# Editing a minibinder against a DNA repair methyltransferase

The target was methylated-DNA--[protein]-cysteine S-methyltransferase from Bacillota.

Target sequence: MKNFFEFVSPIGTLYIGEEDGFVIDISFEKPIGERRKTDVISKTIAEIEEYFNHKRTDFDIPIKLRGTKFQKEVYEYVRKISYGNRVSYSEVAKGIGSISRARAVGNALNKNPILILIPCHRVIKKSGEVGGFKIGLDNKNFLLNLERENYVKKI

Starting binder sequence: MKTKIEELTEQFKEMGRQAGKGVFASQNMFKIKMLAMKGEITEKEFEEAYKEAYKILKKENPELAKILKALYKELHKLLLLEGVLPEN

A model of the two together, with the target as the first chain:
Amino acid sequence: MKNFFEFVSPIGTLYIGEEDGFVIDISFEKPIGERRKTDVISKTIAEIEEYFNHKRTDFDIPIKLRGTKFQKEVYEYVRKISYGNRVSYSEVAKGIGSISRARAVGNALNKNPILILIPCHRVIKKSGEVGGFKIGLDNKNFLLNLERENYVKKI
Amino acid sequence: MKTKIEELTEQFKEMGRQAGKGVFASQNMFKIKMLAMKGEITEKEFEEAYKEAYKILKKENPELAKILKALYKELHKLLLLEGVLPEN
């Protein structure tokens, strides 16, 4: 059974989709399913709100990845990029054994099914330019700046 | 020191002003949500803060007040659905 629920966030209204207790979607679009705030969705919303309030850097949410084998390899690698860190598309490609495929990495991240929990915003161009657009440039910059301020509270 | 209503009113005003400059309202909407949750405000107090902000922005620039009104309707609906605001 698939369920979803939406919530207000600093980057827009986000929809969390889950199936059988695993988060499968976080995006700006309503996924297929029944609108129901399940336990895993409630936990996910709470943890993401903590993240946006500088109170959380890591997530303890069960997820299930979907996509091609290559896409899953990209997402699993990117999941391991620590809060406040940034890597290039080429570094991701090298890290998954496909050093020449940085453009394909970018395409996979553009199709990221689980925003925030798969931190595609932490992958940038080698030049230091932010690049890449699943969530829009303004939102990507917001997330990067939020993490640069790191966990220091703003008063 | 500002009251919870005064803080909320200031955030509503800022939401209208930033949106009037073409800036995304989402960050302001989130700040308003957090203030509502922290203050444990009633729907009536939430509306009072909006109405005060609307009155101020209307004097400043009527187009800003129109923008705020549209954003308020969307935000109010979302926060009712989220359970942040009580239904009554």

Every structure and outcome described here was computed rather than measured.

## 1. L81->S

Binder L81, in helix 4, rested against target R35. In complex with the target, L81->S was predicted to be roughly affinity-neutral, and the starting design remained the running best. The serine formed a hydrogen bond with R35, so a polar contact may have made up for the lost packing.

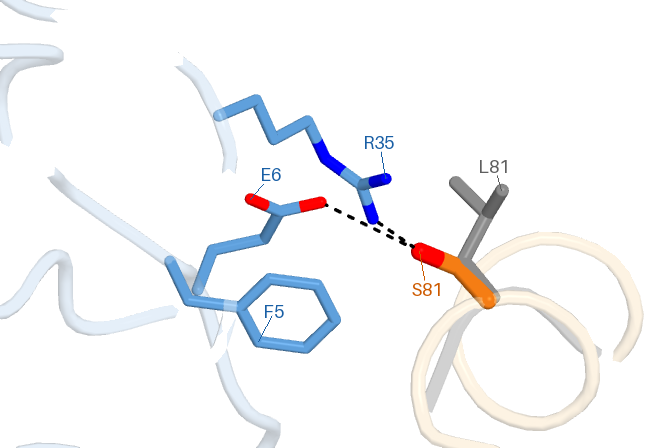
L81->S near target F5, E6 and R35, with the old side chain gray, the new one orange and target residues blue. Dashes in these pictures mark polar contacts in a single prediction; only those that persist from model to model count as bonds in the text.

## 2. Q27->W

Binder Q27, in helix 2, lay against target P10 and F142 and shared a backbone-to-backbone hydrogen bond with P10. With Q27->W present, the binder's predicted hold loosened greatly, and the edit was dropped. No reliable bound arrangement emerged. The bulky indole may not have fitted where the slimmer glutamine had.

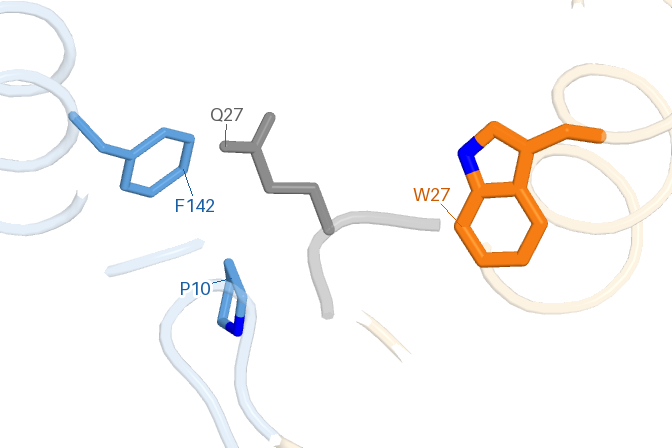
Q27->W laid onto the earlier pose, beside target P10 and F142.

## 3. Q18->E, Q27->P and E43->R

Binder Q18 (helix 1) and E43 (helix 3) had no consistent target contact, while Q27 met target P10 and F142. The prediction placed this variant far below the running best. Its position on the target was uncertain. Proline could have distorted helix 2 where its backbone met P10, although the charge edits could not be ruled out.

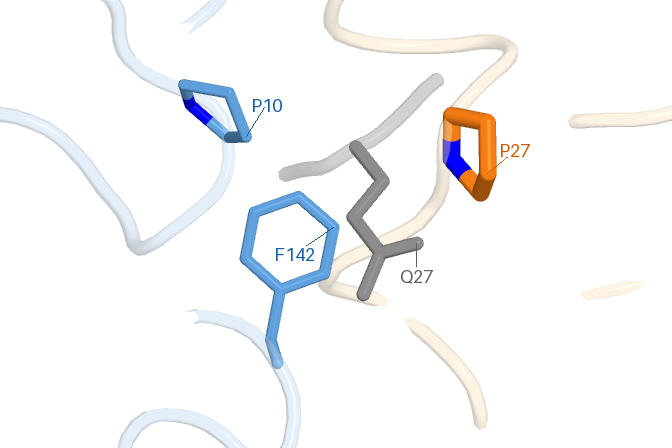
Q27->P laid onto the earlier pose, beside target P10 and F142.

## 4. S26->A, F30->M and L81->D

In binder helix 2, S26 grazed target residues S9 to G12, and F30 nestled against target S9, P10, F52 and N53. Binder L81 touched target R35. Together, the edits seemed to hurt predicted binding badly and were discarded. There was no dependable complex to inspect. Exchanging a flat ring for a flexible chain was a plausible cause, but that edit was not tested alone.

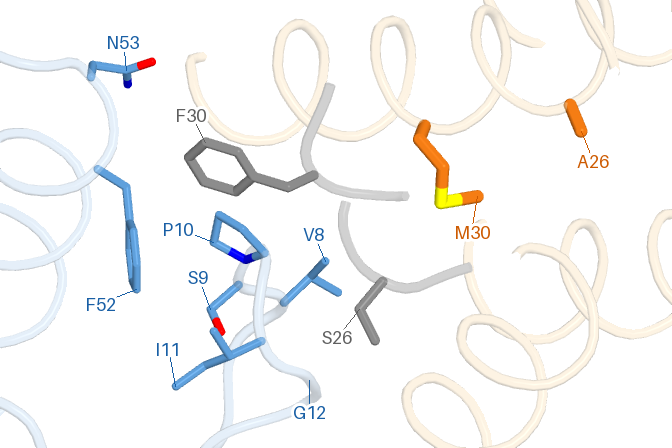
F30->M and S26->A overlaid on the earlier pose, near target V8 to G12, F52 and N53.

## 5. F24->W and F30->N

Binder F24, in a loop, leaned on target D138, while F30 covered the target patch around P10 and F52. All told, the variant was predicted to bind much more weakly and was set aside. It found no well-defined placement. A small, polar asparagine probably covered that patch poorly, though the larger ring at position 24 might also have contributed.

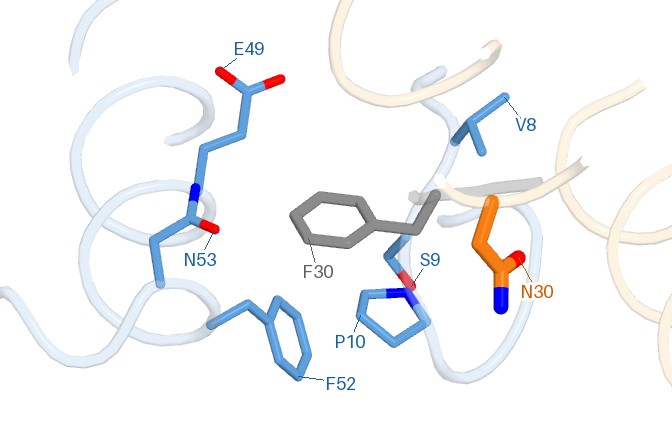
F30->N overlaid on the earlier pose, near target S9, P10, F52 and N53.

## 6. K33->R and M34->K

In helix 2, binder K33 touched target V8, hydrogen-bonded to its backbone and formed a salt bridge with target E49. Its neighbor M34 only brushed target E49 and N53. The pair of edits was computed to be strongly affinity-reducing and was not kept. New contacts could not be assigned. Arginine retained the charge, but its broader tip may have fitted poorly, or the adjacent new lysine may have competed for E49.

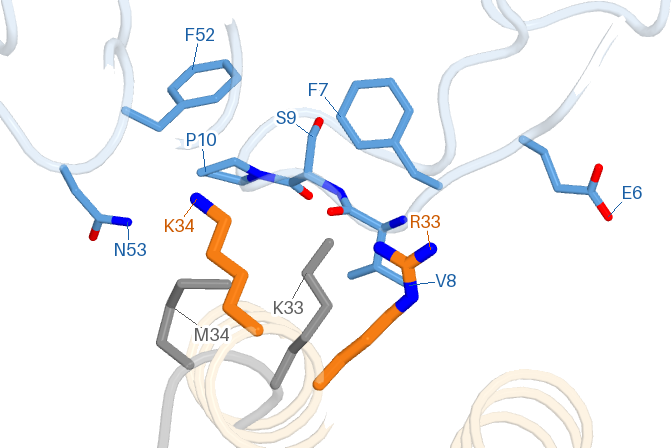
K33->R and M34->K placed on the earlier pose, near target E6 to P10, F52 and N53.

## 7. L78->T

Binder L78, in helix 4, made a hydrophobic contact with target V8. Once L78->T was present, the modelled grip loosened sharply, so leucine stayed. The variant had no convincing binding mode. Threonine is shorter, more polar and less suited to helices, so it may have weakened both the V8 contact and the helix supporting it.

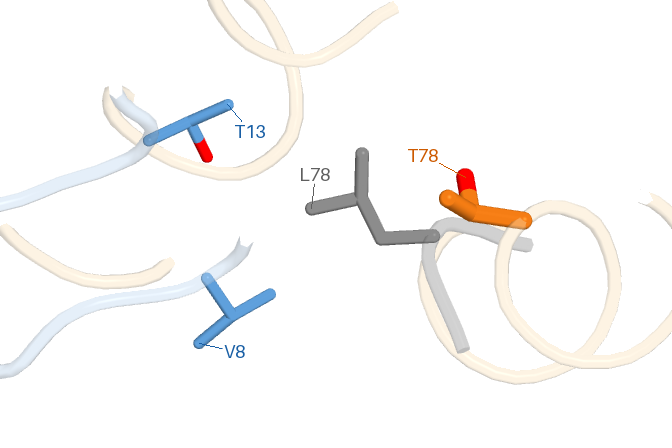
L78->T placed on the earlier pose, beside target V8 and T13.

## 8. V23->K

Binder V23 sat in a loop and made no lasting contact with the target. The prediction put V23->K above the running best, and the edit was carried forward. The lysine made no lasting contact either, so the contacts did not explain the gain. A charged side chain may simply have suited this loop better than a hydrophobic one.

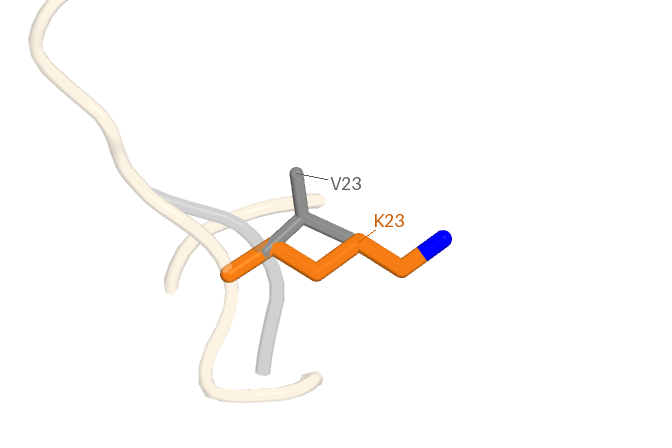
V23->K, with no target residue close enough to be drawn.

## 9. Q27->M and F30->Q

In the running best, binder Q27 lay against target P10 and F142, and F30 against target S9, P10, F52 and N53. These edits appeared to do great harm to predicted binding and were dropped. No trustworthy complex resulted. Loss of the aromatic ring was again a likely cause, though its effect could not be separated from that of Q27->M.

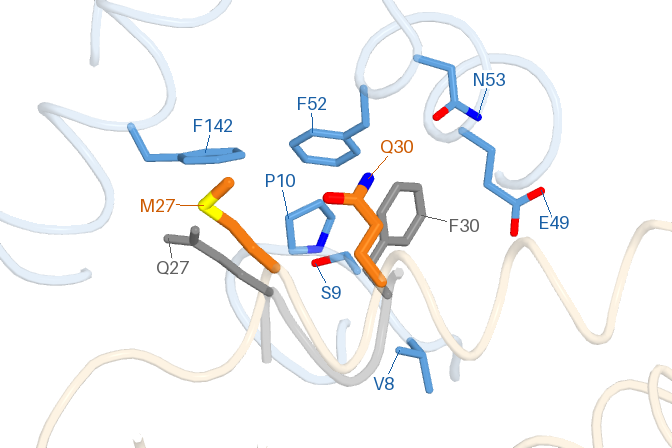
F30->Q and Q27->M laid onto the earlier pose, near target S9, P10, F52, N53 and F142.

## 10. E82->L

Binder E82, in helix 4, touched target F7 and hydrogen-bonded to the backbone of target V8, while its own backbone bonded to target K37. It also lay near the like charge of target E49. Overall, E82->L was expected to bind far more weakly, and glutamate was retained. The bound arrangement was unresolved. Leucine's side chain cannot form the bond to V8, and that loss probably outweighed any relief from repulsion.

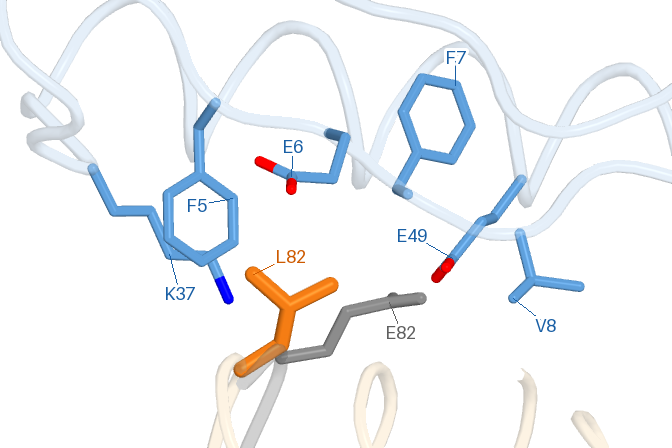
E82->L laid onto the earlier pose, near target F7, V8, K37 and E49.

## 11. M29->L

Binder M29, in helix 2, made only glancing contact with target V8. In the modelled complex, M29->L was strongly affinity-reducing, and it was rejected. Leucine still grazed V8, and binder M34 gained packing against target N53, so the contacts did not account for the loss. The branched side chain may have disturbed the binder's own packing.

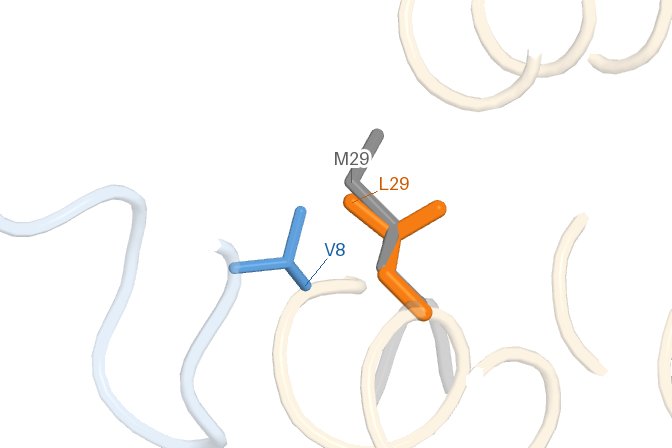
M29->L beside target V8.

## 12. F30->W and K77->R

Binder F30 sat against target S9, P10, F52 and N53, whereas K77, in helix 4, had no regular partner on the target. With both edits present, the predicted hold tightened, and this variant, which kept K23, became the running best.

W30 retained the contacts with S9, P10 and F52 and reached target E49 in place of N53. Binder R77 lay near the like charge of target R35, and binder E82 lost its backbone bond to target K37. Neither of those changes looked helpful, which suggested that the broader ring supplied the gain, although no variant isolated it.

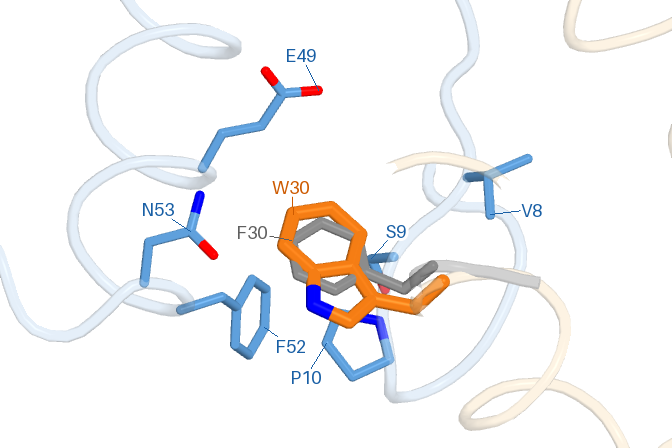
F30->W among target V8, S9, P10, E49, F52 and N53.

## 13. F24->Q, L75->R and E82->D

Binder F24 rested on target D138, and L75, in helix 4, skimmed target V8. Binder E82 touched target F7 and bonded to the V8 backbone, close to target E49. The computation placed the variant far below the running best. It gave no reliable contacts. Aspartate may have been too short to reach the backbone, or arginine ill suited to the hydrophobic surroundings of V8, but the three edits could not be disentangled.

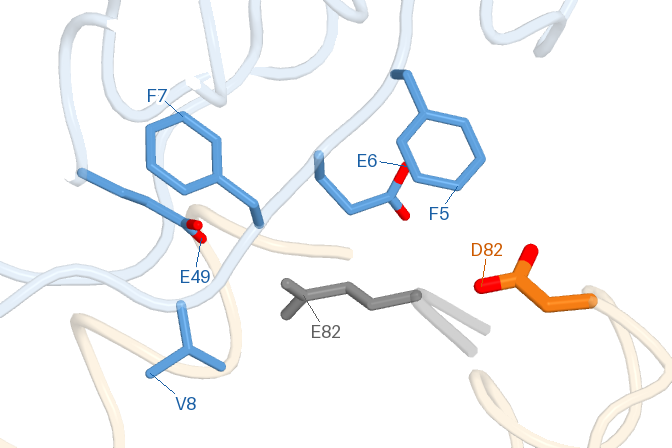
E82->D overlaid on the earlier pose, near target F5 to V8 and E49.

## 14. E7->L, F24->P and N28->E

Binder E7 (helix 1) and N28 (helix 2) had no persistent target contact, while F24 leaned on target D138. The combination seemed to help predicted binding, and all three edits joined the running best.

Binder L7 and E28 likewise found no steady partners, P24 only brushed D138, and binder L75 now settled against target V8. A ring as large as phenylalanine's thus appeared dispensable at position 24. The edits may have acted indirectly, by stiffening the loop or adjusting the helices, but none could be credited alone.

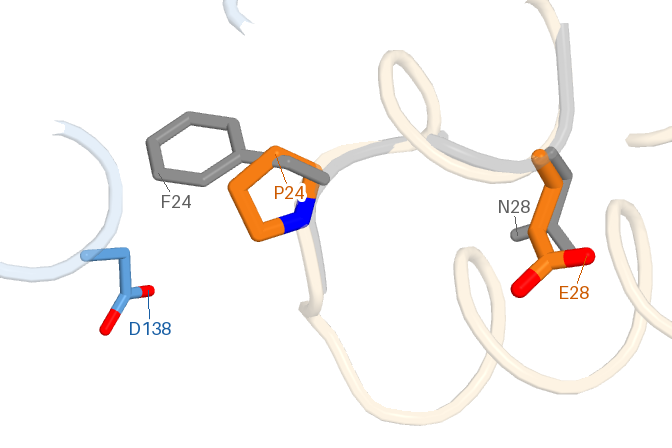
F24->P and N28->E, with target D138.

## 15. W30->S, K33->V and L81->F

Binder W30 covered target S9, P10, E49 and F52, and K33 linked target V8 and E49. Binder L81 by now lay against target F5, E6 and R35. All told, the variant was predicted to bind much more weakly and was discarded. No credible placement emerged. Removing both the ring and the lysine's polar bonds probably cost helix 2 much of its grip, while the effect of L81->F remained unknown.

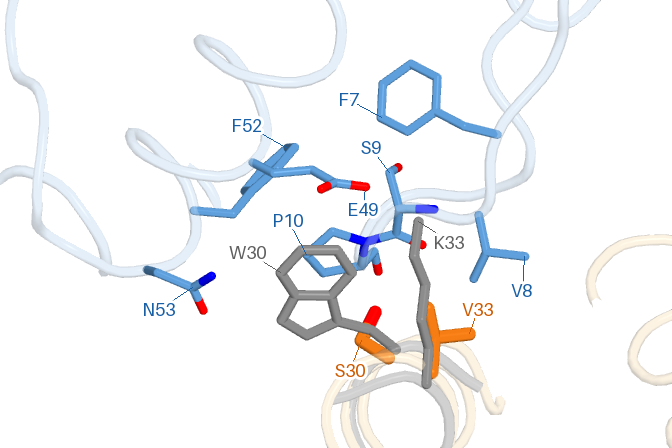
W30->S and K33->V placed on the earlier pose, near target V8, S9, P10, E49 and F52.

## The final design and what the target favored

The overall best was variant 14, which carried E7->L, V23->K, F24->P, N28->E, F30->W and K77->R. It was predicted to bind far better than the starting design, with a confidently modelled interface.

Final binder sequence: MKTKIELLTEQFKEMGRQAGKGKPASQEMWKIKMLAMKGEITEKEFEEAYKEAYKILKKENPELAKILKALYKELHRLLLLEGVLPEN

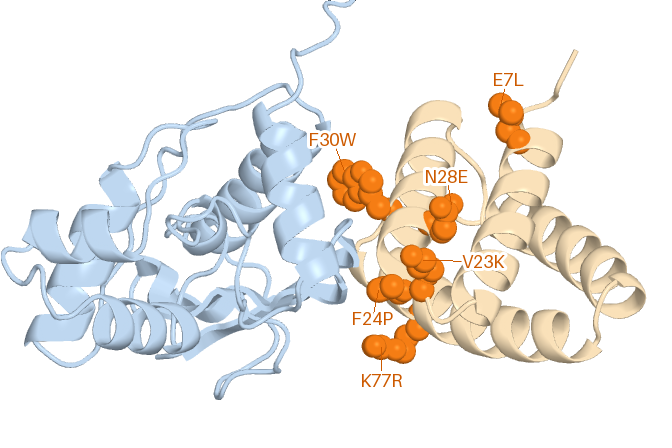
The final complex, with the target pale blue, the binder pale orange and side chains that differ from the start as orange spheres.

The predictions favored a binder that gripped the target's F7 to I11 stretch with helices 2 and 4. On helix 2, they favored a large aromatic at position 30, against target P10 and F52, and lysine at 33, bridging target E49 and the V8 backbone. Both preferences were inferred from combined edits. Binder S26 and Q27 bonded to the P10 backbone and touched target I11 and F142, respectively.

On helix 4, the predictions favored leucine at 78, and less certainly at 75, against target V8, with glutamate at 82 bonding to its backbone. Position 81 accepted either leucine or serine in the starting design. In the binder's loop, lysine was preferred to valine at 23.

The edits to avoid, by these predictions, were tryptophan at 27, leucine at 29, threonine at 78 and leucine at 82, each very costly alone. Combined edits also argued against proline at 27 and against giving up the aromatic ring at 30.